# Replacements in a minibinder against a MafI family immunity protein

Target, a MafI family immunity protein from Burkholderiales: MIGVAMRYEYIAEILNKIFLELKEQRDIYEKYPNGILDFDVQMRNLDEYINSADEFGVAYEIIVVLLEKYSFKISGGNAVGLLEIGLVFGFKTSRDVDAQYSRR

Starting minibinder: QSDEEKLEMLIKFGDEKKDNSRYSAAADFLIRLAIALGFGGDDPDGDEDYSRDQIKHIKRLMSIILKRMEDDDDEDAEFLKKILKIFLSQ

This is the structural model for those sequences.
Amino acid sequence: MIGVAMRYEYIAEILNKIFLELKEQRDIYEKYPNGILDFDVQMRNLDEYINSADEFGVAYEIIVVLLEKYSFKISGGNAVGLLEIGLVFGFKTSRDVDAQYSRR
Amino acid sequence: QSDEEKLEMLIKFGDEKKDNSRYSAAADFLIRLAIALGFGGDDPDGDEDYSRDQIKHIKRLMSIILKRMEDDDDEDAEFLKKILKIFLSQ
């Protein structure tokens, strides 16, 4: 397999599958008294980052924050996919050297 | 529970789910991750692929995911939760 091109398509596929799961759980999101972003705005931002802007790292970070703060349900298969993606994006968020070079 | 026993459980999970395509890829990934983390008793090769910061991030993510799968009582999901708990018990 050619790694870089296949990795991006796979990453987008996993992020979209999780996004679609979250999109069906408005009641979970709206039960919590957060109030920073409306549910429809948050879902539109995710859709844009994944499908229009190709900002997969931003989408990943938003999804992790949402899963941390809200009691969303996700399937086991998509959960494992998110773990695989986490290895890729963990380098960008946990290393000072990568942060220095990854401004753009 | 020793690291070798944890790896044996992952291998058994992969064998049991070999004909269940939904979780066969999940088992393969988790077995590869366990080997990279040194659960098979061969520690040096496991550490080469992942930094301490990556491992810390992955364990935090496992903890989040385990909590979000908490209400999923499907048989395969219950087994995945058991495996994630093994990874977190270190």

All structures here, and all verdicts on whether binding rises, falls or holds, come from computation rather than measurement.

## E to R at position 70

Problem: What does reversing this charge in a binder loop do?

Solution: The replacement is expected to help. E70 has no lasting target contact, whereas R70 forms a salt bridge with target E21, lies along K73, I74 and S75, and makes a backbone hydrogen bond with I74. Arginine's reach and positive charge probably suit this site. The variant becomes the template, the design on which further replacements are made.

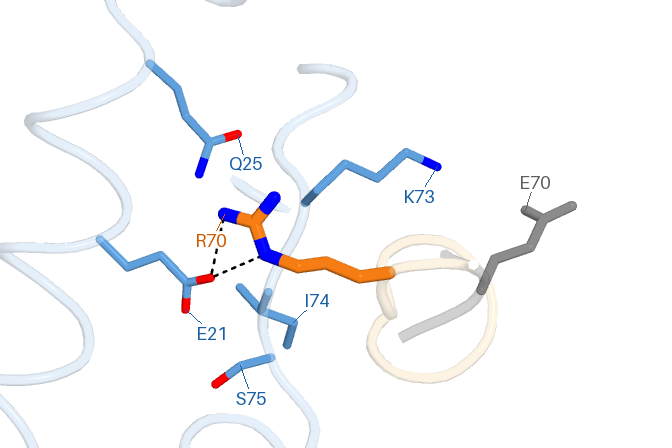
E to R at position 70 near target E21 and K73 to S75, with the old binder overlaid on the new pose, the old side chain gray, the new orange and target residues blue. In every panel, a dashed line is a polar contact in that particular model; the text goes by what most predictions agree on, which may be fewer bonds.

## I to M at position 58, L to Y at position 80

Problem: How do larger side chains fare in binder helices 3 and 4?

Solution: The calculation favors the pair. M58 keeps isoleucine's contact with target L87 and trades F91 for L83 and G86. Y80 rests against target G76 and V80, which leucine only grazes. Either may fit this nonpolar surface better, but their effects cannot be separated. Both enter the template.

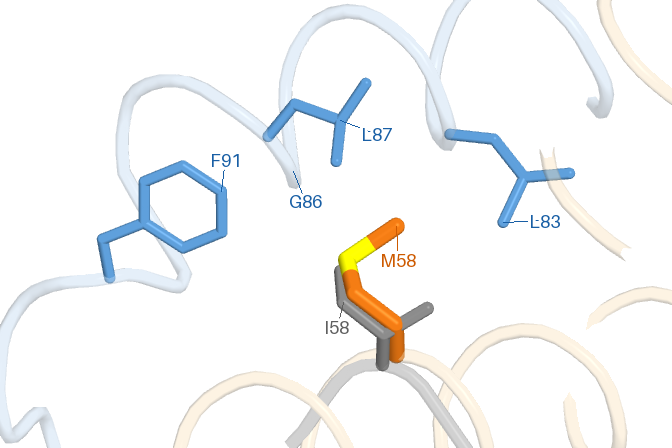
I to M at position 58, with target L83, G86, L87 and F91.

## A to R at position 25, F to T at position 29

Problem: What if binder helix 2 gains a charge and loses a ring?

Solution: Predicted binding is about unchanged. Unlike alanine, R25 reaches the target, hydrogen bonding to Y10 and pairing with E84. T29 keeps phenylalanine's contacts with target V80, L83 and E84 but loses L87. The template stays.

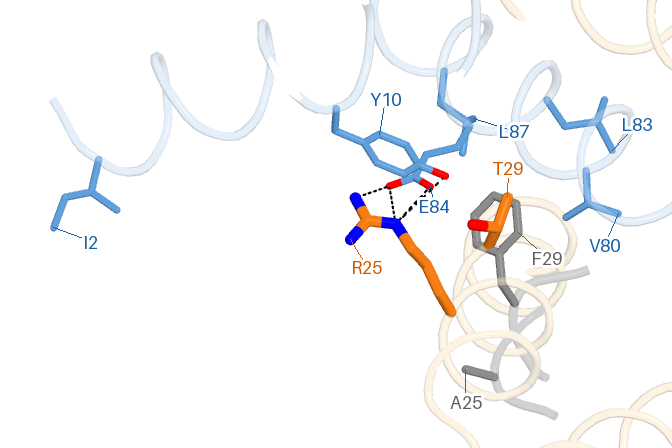
Replacements to R25 and T29, with target Y10, V80, L83, E84 and L87.

## K to L at position 6, A to R at position 25, E to V at position 48, H to Q at position 57

Problem: How does this set, spread over binder helices 1 to 3 and a loop, compare?

Solution: It comes out ahead in the prediction. R25 leans on target Y10 and forms a salt bridge with E84, while Q57 gives up histidine's contacts with target Y60 and G90. Positions 6 and 48 stay out of contact. The salt bridge may contribute, although it brought no net gain alongside T29, and no single replacement can be credited. The whole set joins the template.

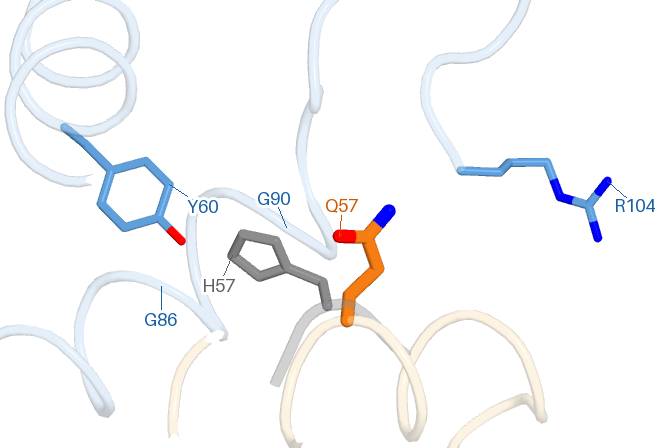
H to Q at position 57, with target Y60, G86, G90 and R104.

## F to T at position 29

Problem: What does this helix 2 replacement do alone?

Solution: The model sees little difference. T29 loses target L87 but hydrogen bonds to E84, and binder R32 and L33 now touch L87, perhaps compensating for the ring. The template keeps F29.

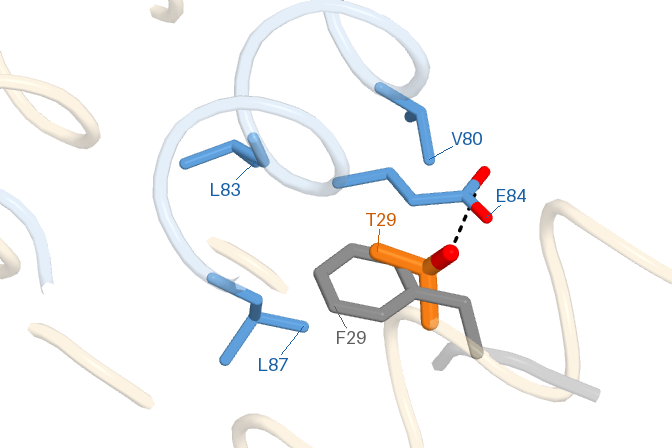
F to T at position 29, with target V80, L83, E84 and L87.

## R to Q at position 68

Problem: What follows from a shorter, neutral side chain in binder helix 3?

Solution: The variant is a poorer predicted binder. R68 hydrogen bonds to the backbone of target L67, E68 and Y70 and lies against L67, S71 and F72. Q68 exchanges the E68 bond for one to F72 and no longer packs against S71 or F72. Arginine's broad, charged tip probably suits the backbone carbonyls at this helix end better. R68 stays.

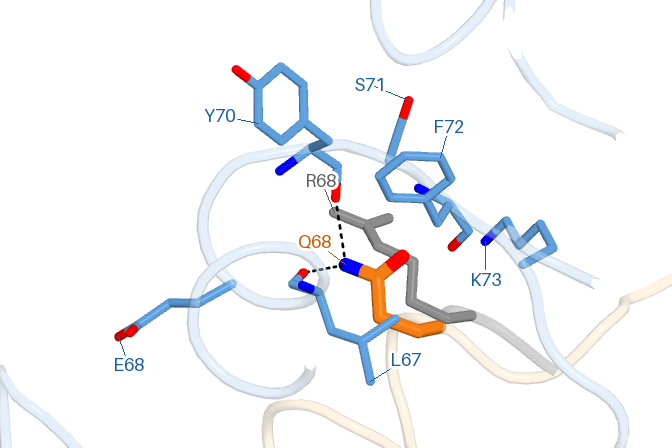
R to Q at position 68, with target L67, E68 and Y70 to K73.

## F to M at position 29, D to F at position 53, L to A at position 61, A to E at position 77

Problem: How do these replacements across binder helices 2 to 4 fare?

Solution: The calculation strongly disfavors them, and the binder shifts position. A61 loses leucine's contacts with target V64 and L83, and M29 loses V80 and L83. E77 reaches target G76 and G77, while position 53 remains out of contact. Thinner nonpolar packing is a plausible cause. None is kept.

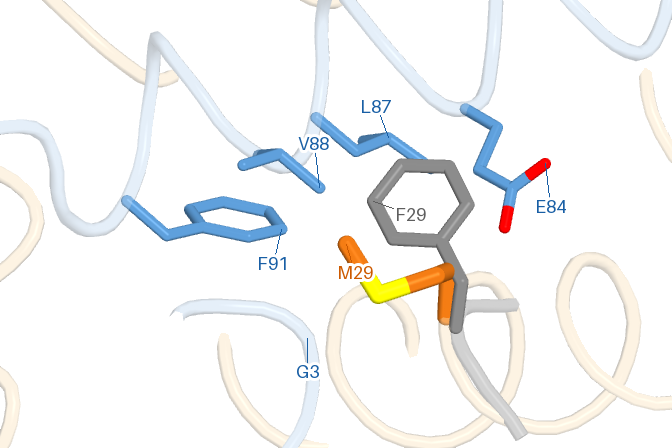
F to M at position 29, with the old binder overlaid on the new pose, near target E84, L87, V88 and F91.

## F to T at position 29, D to E at position 45

Problem: What if the helix 2 threonine comes with a longer acid in a binder loop?

Solution: Predicted binding holds roughly level. T29 again loses target L87, which binder R32 and L33 pick up. Neither acid at position 45 contacts the target. The template is unchanged.

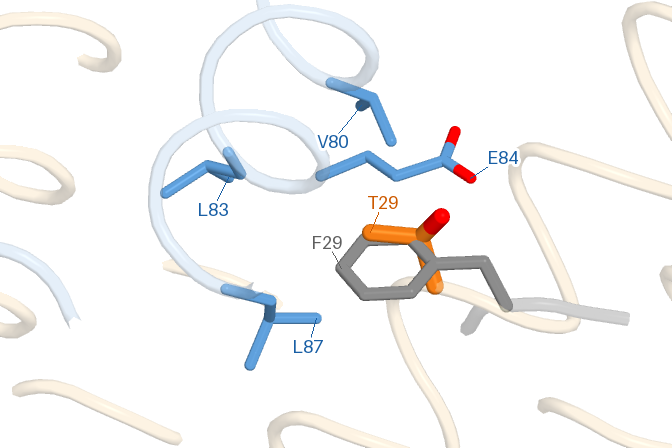
F to T at position 29, beside target V80, L83, E84 and L87.

## D to E at position 53, I to V at position 64, K to E at position 67, L to G at position 84

Problem: What do these changes to binder helices 3 and 4 bring?

Solution: They are expected to hurt. E53 sits near the like charge of target D96. V64 still touches target L67 and E68, and E67 keeps the backbone bond to K73. G84 loses a faint contact with target L83, and glycine may also loosen its helix. The cause remains uncertain, and the set is dropped.

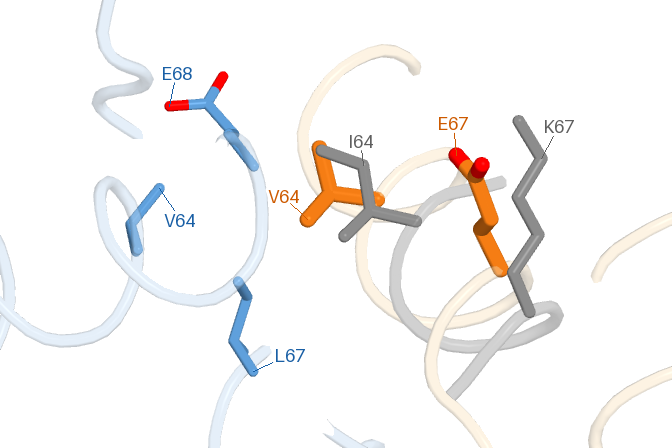
Replacements to V64 and E67, with target V64, L67 and E68.

## D to Q at position 47

Problem: Does removing this charge from a binder loop matter?

Solution: The prediction hardly moves. Neither side chain makes steady contact with the target, which fits the result. D47 remains.

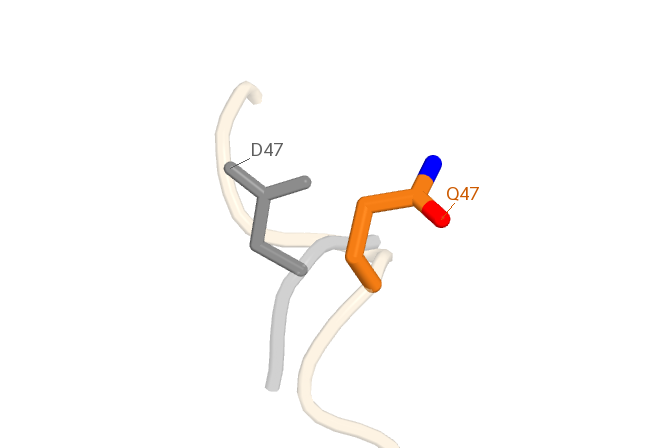
D to Q at position 47, with no target residue close enough to draw.

## F to L at position 29, R to M at position 32

Problem: How does binder helix 2 fare with these aliphatic side chains?

Solution: It falls behind in the prediction. L29 loses target V80, as does neighboring binder L30. M32 touches target L87 but removes a positive charge that brushed E84. Either loss could matter, and neither replacement is kept.

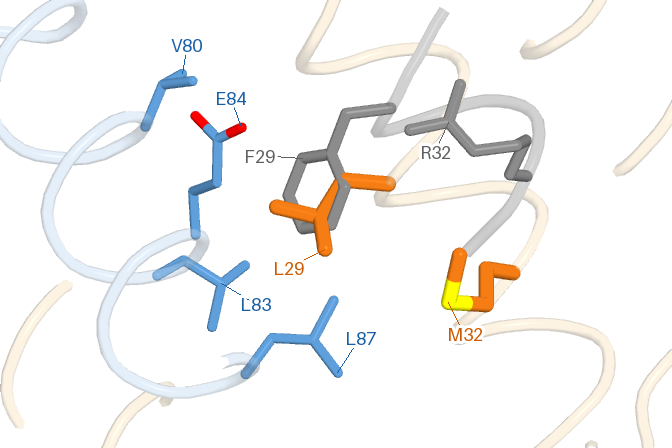
Replacements to L29 and M32, with target V80, L83, E84 and L87.

## R to K at position 22, F to S at position 29, R to K at position 60, R to G at position 70

Problem: What happens with smaller residues in binder helices 2 and 3 and the following loop?

Solution: The variant is far less likely to bind, by the model, and its pose moves. G70 loses the salt bridge to target E21 and the packing along K73 to S75. S29 only skims target E84 and L87. K22 touches target G77 instead of bonding to N78, while K60 still pairs with E68. The losses at 70 and 29 are plausible causes. The template stands.

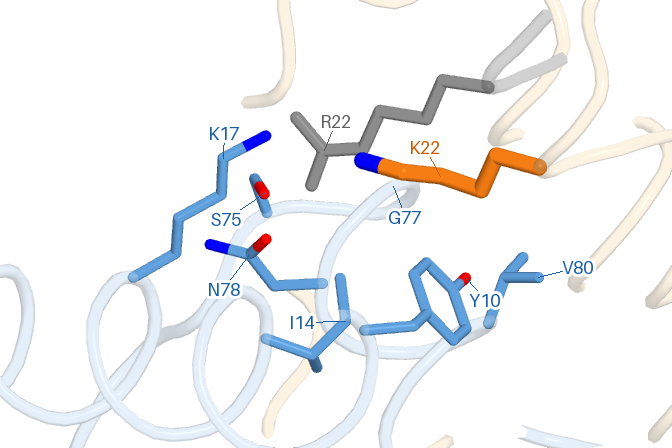
R to K at position 22, with target K17, G77, N78 and V80.

## L to S at position 30, D to P at position 53, A to V at position 77, Y to Q at position 80

Problem: What is the effect of this set in binder helices 2 to 4?

Solution: It is expected to hurt greatly, and the binder sits differently. S30 loses target V80, and Q80 loses G76, although V77 now touches that glycine. Polar residues may cover this patch poorly, and P53, though out of contact, could disturb helix 3. All are discarded.

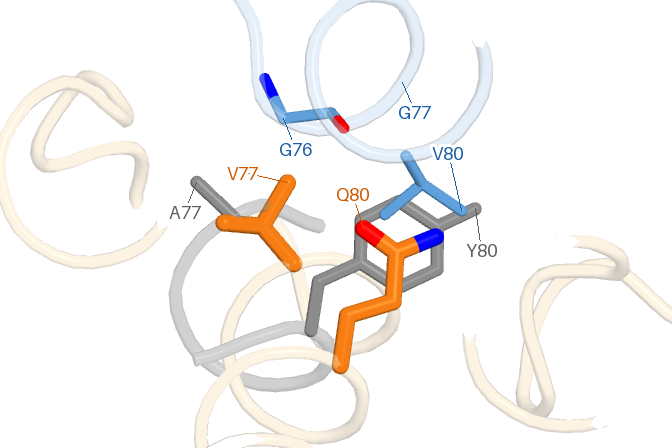
Replacements to V77 and Q80, with target G76, G77 and V80.

## F to P at position 29, M to H at position 58, I to L at position 64, R to E at position 70

Problem: How do these replacements in binder helices 2 and 3 and the following loop compare?

Solution: They come out far behind in the prediction. P29 retains only target E84 and may distort helix 2. E70 pairs with target K73 but loses E21 and the I74 backbone bond. H58 gains contacts, including target L87 and F91, and L64 keeps isoleucine's partners. The losses apparently outweigh the gains, and the template stays.

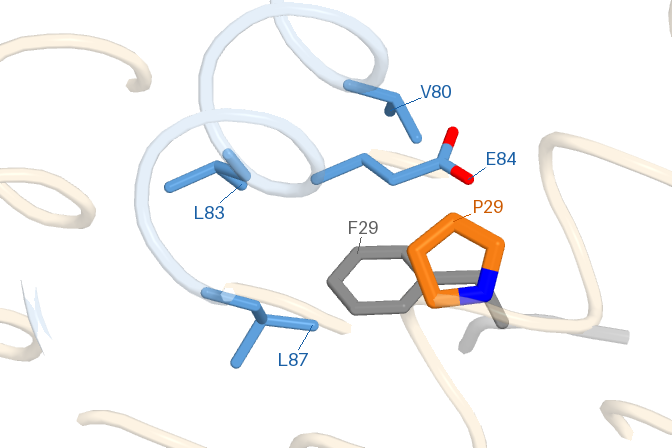
F to P at position 29, with target V80, L83, E84 and L87.

## R to K at position 32, D to S at position 53, R to K at position 68, A to L at position 77

Problem: What do lysine, serine and leucine do at these helical binder positions?

Solution: The calculation disfavors the combination. K68 keeps the charge but loses the bond to target E68's backbone and the packing against S71 and F72, suggesting that arginine's shape matters too. K32 and S53 make no steady contact, and L77 touches target G76. None is adopted.

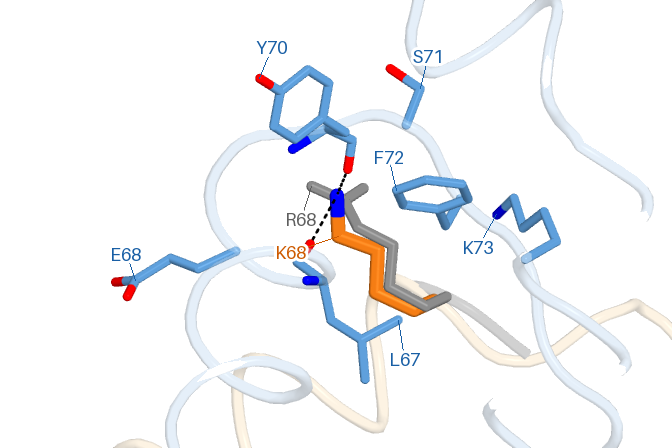
R to K at position 68, with target L67, E68 and Y70 to K73.

## I to L at position 31, F to L at position 39

Problem: What do leucines do in binder helix 2 and the next loop?

Solution: They give a poorer predicted binder. Neither position touches the target before or after, so the contacts offer no explanation. The binder's own packing may suffer. The template keeps I31 and F39.

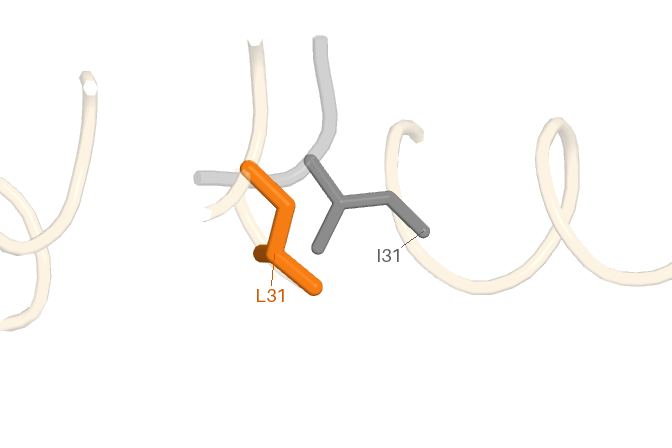
I to L at position 31, with no target residue close enough to draw.

## D to E at position 53

Problem: What does lengthening this acid in binder helix 3 do alone?

Solution: Predicted binding stays about the same, and neither residue holds a target contact. The earlier decline with E53 therefore probably involves its companion replacements. D53 stays.

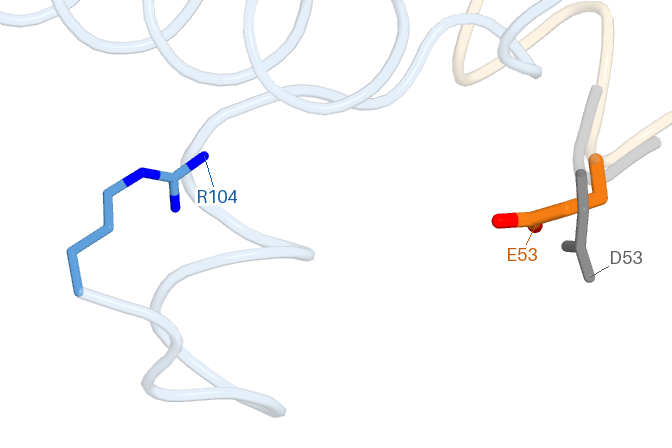
D to E at position 53, with target R104.

## F to K at position 29, R to H at position 68

Problem: How do lysine in binder helix 2 and histidine in helix 3 fare together?

Solution: The model makes binding much less likely. K29 loses target V80 and L83. H68 bonds to the backbone of target L67 and F72 but loses the bonds to E68 and Y70. Both losses may contribute, and the pair is set aside.

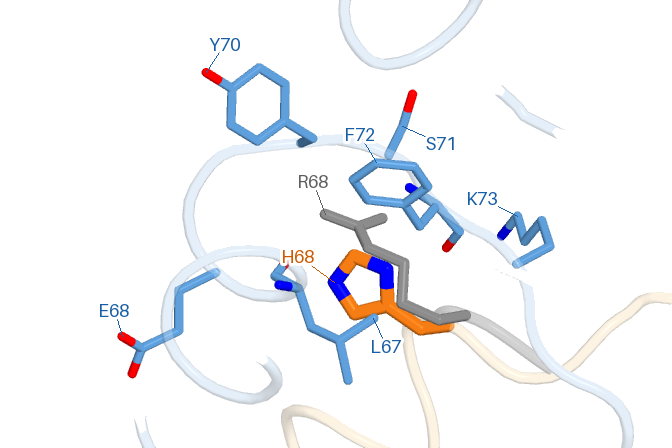
R to H at position 68, with target L67, E68 and Y70 to K73.

## What the target wants from a binder

The best design carries L6, R25, V48, Q57, M58, R70 and Y80. It is a far better predicted binder than the start, with a confidently modelled interface.

Final sequence: QSDEELLEMLIKFGDEKKDNSRYSRAADFLIRLAIALGFGGDDPDGDVDYSRDQIKQMKRLMSIILKRMRDDDDEDAEFYKKILKIFLSQ

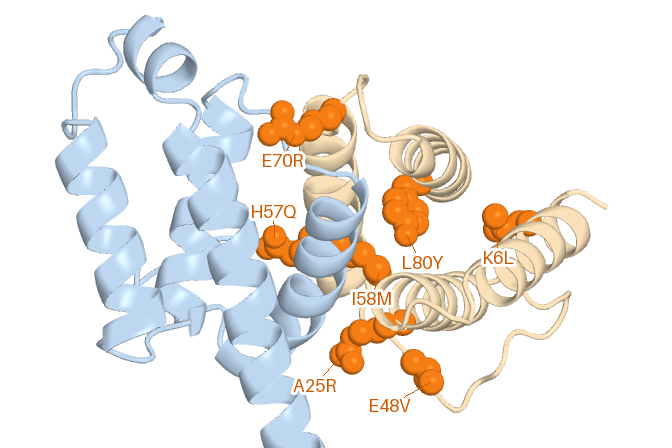
The final complex, with the target pale blue, the binder pale orange and side chains that differ from the start as orange spheres.

The predictions most clearly favor arginine at binder positions 68 and 70, each supported by a lone replacement. R68 engages the target backbone from L67 to Y70, and R70 pairs with target E21 while lying along K73 to S75. Binder R25 and R60 add salt bridges to target E84 and E68, though neither is tested alone.

Between these charged sites, the predictions favor nonpolar cover for target V64, L67, G76, A79, V80, L83 and L87, supplied by binder F29, L30, L33, L61, M62, I64, I65, M69 and Y80. Position 29 accepts threonine about as well as phenylalanine, and modest changes at 45, 47 and 53 make little difference.

The calculations argue against giving up either key arginine. On evidence from combined replacements only, they also discourage trimming L61, making positions 30 and 80 polar, putting proline or glycine into the helices, and altering I31 and F39 together, even though that pair does not touch the target.